The target is a [ribosomal protein bS18]-alanine N-acetyltransferase from an unclassified member of the Bacillota, possibly just one domain of it.

Target sequence: MIIRAMNEQDIDEVLLLEKELFTAPWNREHFLFELNENPFSLCLVGTVNDRIIAASCAWIIYDRAEISTIGVHKSHQRKGYARTMLDKIHRHAAMNGVHQIFLEVRVSNQPAIALYESYGYKITKVRKNYYSDNHEDAYEMMAEVKKLVR

The starting design is a 94-residue minibinder: RRSRKKHEGLIELFRAFKSPAKQFDADQAEFAFGLITEIIFRFPAGKFASADDFLDEAREIIREYEEDPDAAEEAFRKLLEELVKEGALEELLQ

Predicted complex (target, then binder):
């Protein structure tokens, strides 16, 4: 998988991925905001054979970051691609002096929770009725960014 | 993943700081977006009980930024402390 910056020409493919992965998908205007209006945004796509199979957006702001979305196409899951995307986000965060990265995850999404725990994320808060589609709670999770790797 | 509703709310908040009635340069906009995000990382989503009041004070801090960045940061810290006294810090302390 090749990871590169998202651009406007990617959005149609990203929207198809969104609709396959999420019950409340973001729309075109949400991604256009990230690309054109948000100076803190890091939006990435992962490609295999020039096809977008993974996408992420993160906000990197001073010494903190938040992963706002991350997803891998269903046909390419469980191949380490979500981990590869996370590695890239954490590397960018470390290079930009980030100390803490935050994210939110459905309490029912145990595979994602386990993946984040393997990156040192810990549950810091329960956000009640966070997801409008089914009123599911979210965990807020936080990891400290490691600055030195030997 | 951030919920669509929260993401839409953050977009609206960011665009409120860029209101056409206010002329902020790129450095001021980046500072304002950082201030908004600090609040959002530290406070419950959707719990700005007086969003218009917060936006008015935040705009004043942004307007002062070019003249005295240290004073603007201190004013923002005081604004955060008042919002925390209204309920949000209790969540962090428990």
């Amino acid at each position: 998988m090749i990871i590169r910056a998202m651009n406007e020409q990617d959005i149609d493919e990203v929207l198809l991925l969104e609709k396959e992965l999420f019950t409340a998908p973001w729309n075109r205007e949400h991604f256009l905001f990230e690309l054109n209006e948000n100076p803190f945004s890091l939006c990435l796509v992962g490609t295999v054979n020039d096809r977008i199979i993974a996408a992420s957006c993160a906000w990197i702001i001073y010494d903190r970051a938040e992963i706002s979305t991350i997803g891998v196409h269903k046909s390419h899951q469980r191949k380490g691609y979500a981990r590869t995307m996370l590695d890239k986000i954490h590397r960018h965060a470390a290079m930009n002096g980030v100390h803490q990265i935050f994210l939110e995850v459905r309490v029912s999404n145990q595979p994602a929770i386990a993946l984040y725990e393997s990156y040192g994320y810990k549950i810091t808060k329960v956000r009640k009725n966070y997801y409008s589609d089914n009123h599911e709670d979210a965990y807020e999770m936080m990891a400290e960014v490691k600055k030195l790797v030997r | 993943r951030r919920s669509r509703k929260k993401h839409e709310g953050l977009i609206e908040l960011f665009r409120a700081f860029k209101s056409p009635a206010k002329q902020f340069d790129a450095d001021q906009a980046e500072f304002a977006f950082g201030l908004i995000t600090e609040i959002i990382f530290r406070f419950p989503a959707g719990k700005f009980a007086s969003a218009d009041d917060f936006l008015d004070e935040a705009r004043e801090i942004i307007r002062e930024y070019e003249e005295d960045p240290d004073a603007a940061e201190e004013a923002f810290r005081k604004l955060l402390e008042e919002l925390v006294k209204e309920g949000a810090l209790e969540e962090l302390l428990q």

The target site combines aromatic residues, including Phe22, Trp26, Phe33, Trp59, Tyr62 and Tyr130, with charged ones such as Glu34, Glu37, Asp63 and Arg64. The starting binder meets it with its N-terminal loop and first two helices. Every structure and effect on binding described here comes from computation, not experiment.

## Design 1: E38Y

Binder Glu38, in helix 2, sits near the like-charged target Asp63. After E38Y, the binder is predicted to hold the target far more tightly than the starting design does. Tyr38 hydrogen-bonds to Asp63 and lies against target Ile61, Tyr62 and Arg64, while binder helix 3 gains contact with Tyr62. Trading repulsion for aromatic packing probably outweighs the salt bridges lost elsewhere. This becomes the current lead.

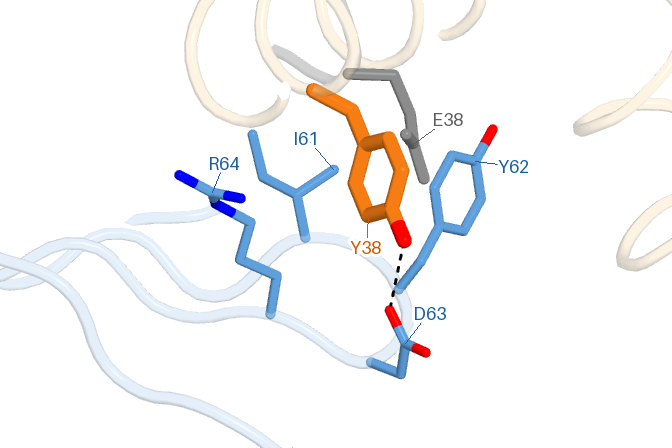
E38Y beside target Ile61, Tyr62, Asp63 and Arg64, with the old side chain gray, the new one orange and target residues blue. Only one of the repeated predictions is pictured each time, with dashes for its possible hydrogen bonds; some don't hold up in repeat predictions, and the text doesn't count them.

## Design 2: R1M and H7R

Binder Arg1 forms a salt bridge with target Glu18 amid several other contacts, while His7, in helix 1, touches target Trp26, His30 and Trp59 and hydrogen-bonds to Glu34. With R1M and H7R, predicted binding deteriorates sharply versus the current lead. No reliable pose emerges, so contacts cannot explain the loss, and the pair is dropped.

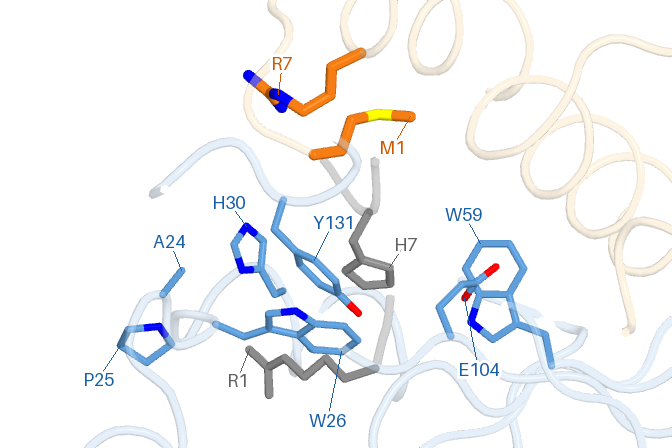
R1M and H7R laid onto the earlier pose, near target Trp26, His30, Trp59 and Glu104.

## Design 3: E30L and I61L

Binder Glu30, in helix 2, touches target Pro39, and binder Ile61, in helix 3, touches target Tyr62. Introducing E30L and I61L lowers the predicted affinity. Leu30 adds contact with target Phe40, but Leu61 loses steady contact with Tyr62, which may cost more. The current lead stays.

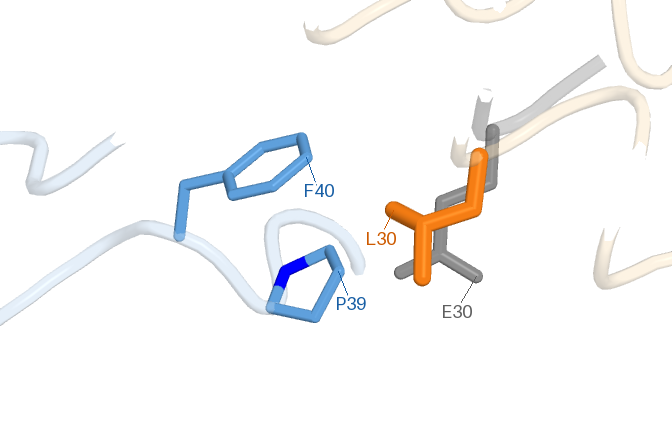
E30L beside target Pro39 and Phe40.

## Design 4: E12I

Binder Glu12, in helix 1, makes no lasting contact with the target. After E12I, the modelled binder holds on far more loosely than the current lead. Ile12 makes none either, so the contacts leave this loss unexplained. Glu12 is retained.

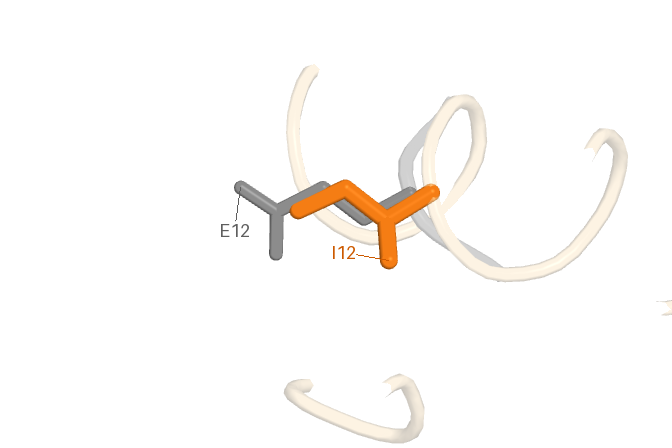
E12I, with no target residue close enough to draw.

## Design 5: R2M and P44M

Binder Arg2 rests against target Trp59 and Ser68, and Pro44, in the loop after helix 2, only grazes target Lys125. With R2M and P44M, computed binding deteriorates greatly. Met2 keeps a backbone hydrogen bond to Ser68, and Met44 reaches target Trp59, Ile61 and Glu66. The pose shifts, however, and binder Arg4 and His7 lose contacts. That rearrangement may be the cost, and the pair is discarded.

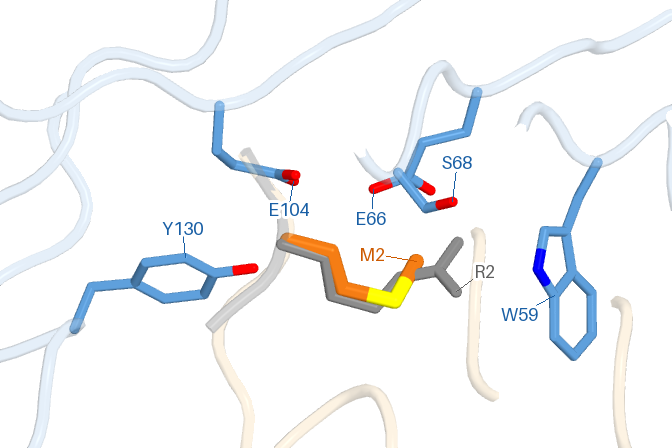
R2M among target Trp59, Glu66, Ser68, Glu104 and Tyr130.

## Design 6: R1M and R2M

In the binder's N-terminal loop, Arg1 pairs with target Glu18 and touches Phe22, Trp26 and Thr69, while Arg2 touches target Trp59 and Ser68. Introducing R1M and R2M raises the predicted affinity. Met1 gives up the salt bridge and nestles against target Phe22, Thr69 and Ile70. The backbone hydrogen bonds to target Ser68, Glu104 and Tyr131 persist, suggesting that this stretch relies on its backbone and suits flexible, uncharged side chains.

Both edits join the current lead. Their success casts suspicion on H7R and P44M in the earlier pairs, although neither is tested alone.

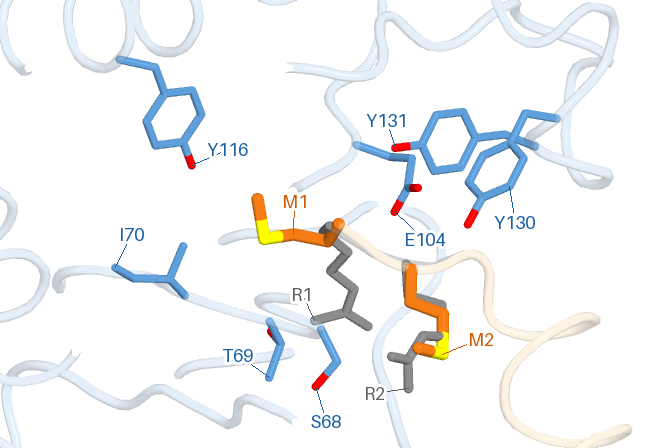
R1M and R2M near target Ser68, Thr69, Ile70, Glu104 and Tyr131.

## Design 7: G34W and Y38I

In binder helix 2, Gly34 brushes target Phe40 and Ile61, and Tyr38 engages the target from Ile61 to Arg64. After G34W and Y38I, the binder is expected to hold on much more loosely than the current lead. Trp34 contacts target Phe40, Ile61 and Tyr62, but Ile38 keeps only target Ile61. Losing the tyrosine's ring and hydrogen bond is a plausible cause, as is the tryptophan's bulk. Neither edit is kept.

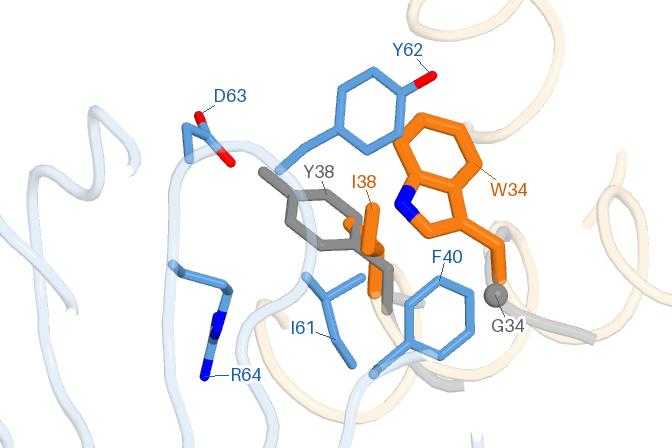
G34W and Y38I beside target Phe40, Ile61, Tyr62, Asp63 and Arg64.

## Design 8: Q94R

Gln94, the binder's C-terminal residue, has no stable target contact. With Q94R, predicted binding deteriorates versus the current lead. The arginine also finds no steady partner, so the interface offers no explanation. Gln94 stays.

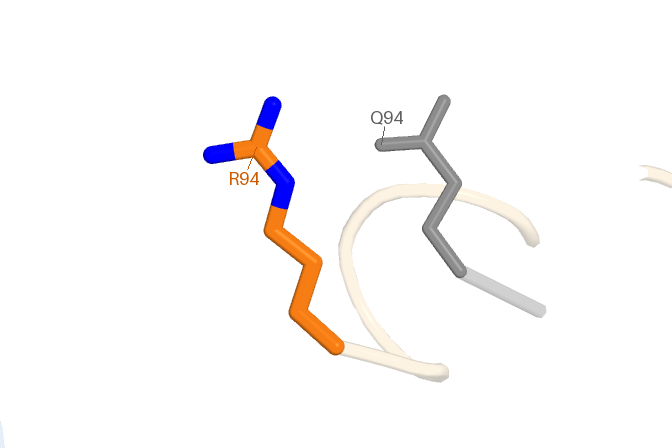
Q94R, with the old binder laid onto the new pose and no target residue near enough to draw.

## Design 9: F17M and F41A

Binder Phe17, in helix 1, has no consistent target contact, whereas Phe41, in helix 2, lies against target Trp59, Arg64 and Glu66. Introducing F17M and F41A greatly lowers the computed affinity, and both are dropped. The pose is too uncertain to give new contacts. Removing the Phe41 ring plausibly leaves a gap, though F17M could also affect the binder's fold.

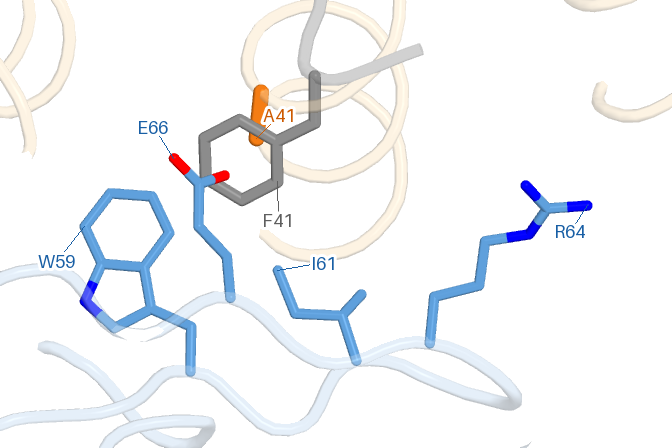
F41A with target Trp59, Ile61, Arg64 and Glu66.

## Design 10: Y38E and L92I

Binder Tyr38 hydrogen-bonds to target Asp63 and contacts its neighbours, while Leu92, in helix 5, has no lasting target contact. After Y38E and L92I, the predicted hold is far looser than the current lead's. Ile92 remains unengaged, and Glu38 again puts negative charge beside Asp63. Design 1 points to this reversal as the likely cause, although L92I may contribute. Neither is carried forward.

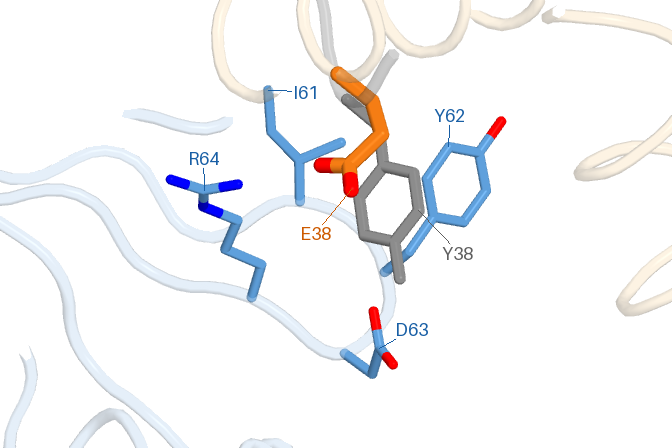
Y38E beside target Ile61, Tyr62, Asp63 and Arg64.

## Design 11: T37S and Y65F

Binder Thr37, in helix 2, touches target Trp59 and Ile61. Tyr65, in binder helix 3, rests on target Tyr62 and hydrogen-bonds to Asp63. With T37S and Y65F, modelled binding improves over the current lead, and both are adopted. Ser37 retains only Trp59, Phe65 keeps its packing without the hydrogen bond, and binder Arg4 and Phe33 gain contacts with target Ala24 and Phe33, respectively. The binder may settle more comfortably, but neither edit can be credited alone.

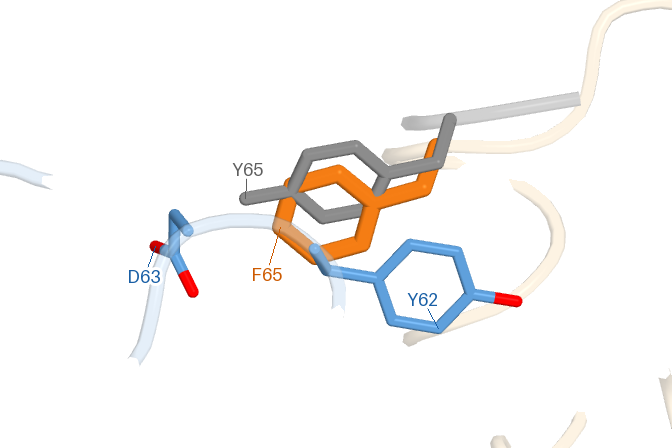
Y65F against target Tyr62 and Asp63.

## Design 12: S3Q

Ser3, in the binder's N-terminal loop, touches target Tyr130 and Tyr131, with a backbone hydrogen bond to Tyr130. Introducing S3Q lowers the expected affinity. Gln3 adds hydrogen bonds to target Tyr130 and Ser132, but binder Arg4 loses target Ala24 and binder Phe41 loses target Arg64. The longer side chain may gain locally at the expense of the wider fit, and Ser3 remains.

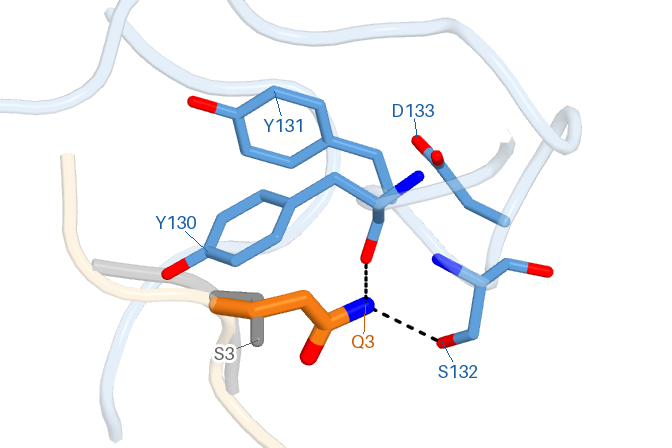
S3Q near target Tyr130, Tyr131, Ser132 and Asp133.

## Design 13: H7Y and I11M

In binder helix 1, His7 contacts target Trp26, His30 and Glu34, and Ile11 contacts target His30 and Phe33. After H7Y and I11M, the binder is predicted to hold on more loosely than the current lead. Tyr7 keeps a hydrogen bond to Glu34 and reaches target Trp59, while Met11 adds target Glu29. Binder Phe41 again loses target Arg64, hinting that extra bulk here unsettles helix 2. Both edits are set aside.

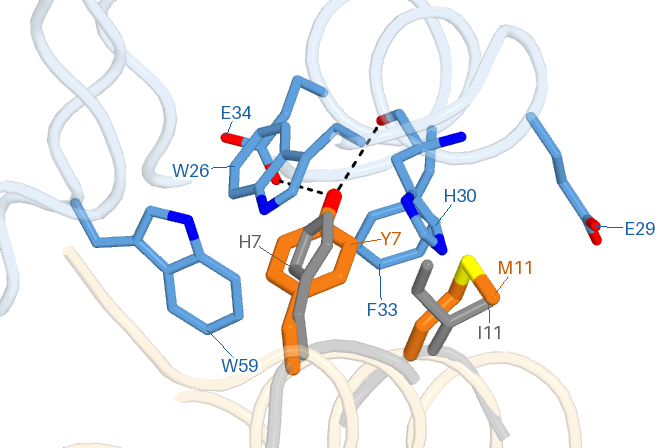
H7Y and I11M among target Trp26, Glu29, His30, Phe33, Glu34 and Trp59.

## Design 14: I11L and E30M

Binder Ile11 sits against target His30 and Phe33, and binder Glu30 against target Pro39 and Phe40. With I11L and E30M, computed binding deteriorates steeply. Leu11 exchanges His30 for target Glu29, and Met30 loses Phe40. Poorer shape matching at either position could be responsible. The current lead is unchanged.

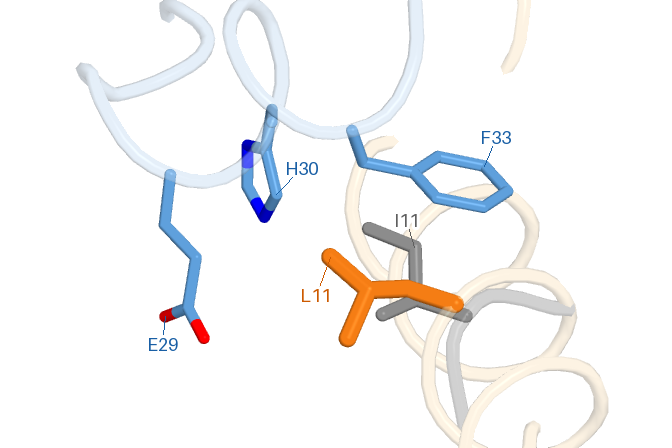
I11L beside target Glu29, His30 and Phe33.

## Design 15: R4L and E66M

Binder Arg4, in helix 1, touches target Ala24 and His30 and hydrogen-bonds to the Pro25 backbone. Binder Glu66, in the loop after helix 3, hydrogen-bonds to target Tyr62. Introducing R4L and E66M lowers the predicted affinity. Leu4 touches target Ala24 and Trp26, and Met66 stays against Tyr62, but nonpolar packing apparently fails to repay the lost hydrogen bonds. Neither edit is kept.

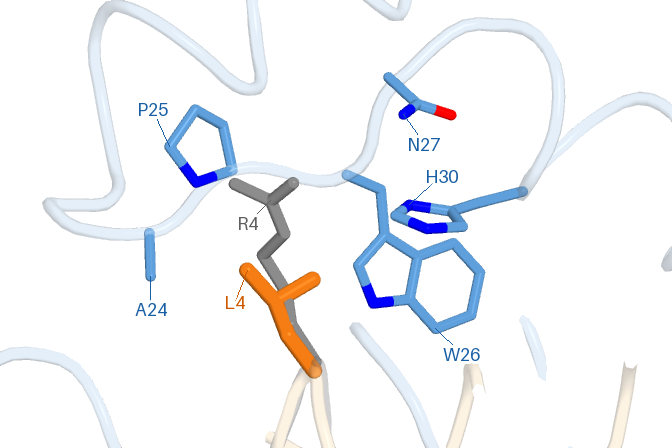
R4L near target Ala24, Pro25, Trp26, Asn27 and His30.

## What the predictions favor

Design 11 is the best overall, carrying R1M, R2M, T37S, E38Y and Y65F. Its interface is confidently modelled, and it is predicted to bind far better than the start.

Final sequence: MMSRKKHEGLIELFRAFKSPAKQFDADQAEFAFGLISYIIFRFPAGKFASADDFLDEAREIIREFEEDPDAAEEAFRKLLEELVKEGALEELLQ

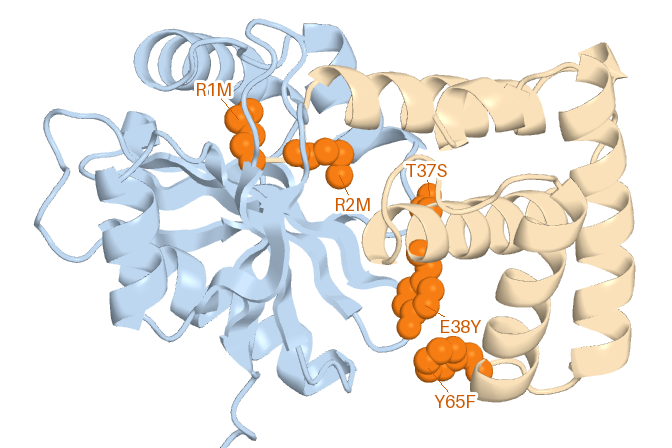
The final complex, with the target pale blue, the binder pale orange and side chains that differ from the start as orange spheres.

The clearest predicted preference is for tyrosine at binder position 38, where it packs against the target around Tyr62 and hydrogen-bonds to Asp63. Binder Ile61, Phe65 and Glu66 also meet Tyr62, while binder Leu10, Phe33, Ser37 and Phe41 cover target Trp59. Ser37 and Phe65 are supported only as a pair.

At the binder's N-terminus, the predictions favor Met1 and Met2 together, anchored by backbone hydrogen bonds and followed by the small Ser3. Helix 1 supplies polar partners through Arg4, His7, Glu8 and Arg15, the last pairing with target Glu37, and sets the hydrophobic Ile11 and Phe14 against target Phe33.

The predictions argue against an acid at binder position 38 and, less directly, against removing the Phe41 ring or enlarging residues 7 and 44. They also counsel caution with edits that add local contacts while loosening others, and with positions such as 12 and 94, where predicted binding falls despite the absence of steady target contact.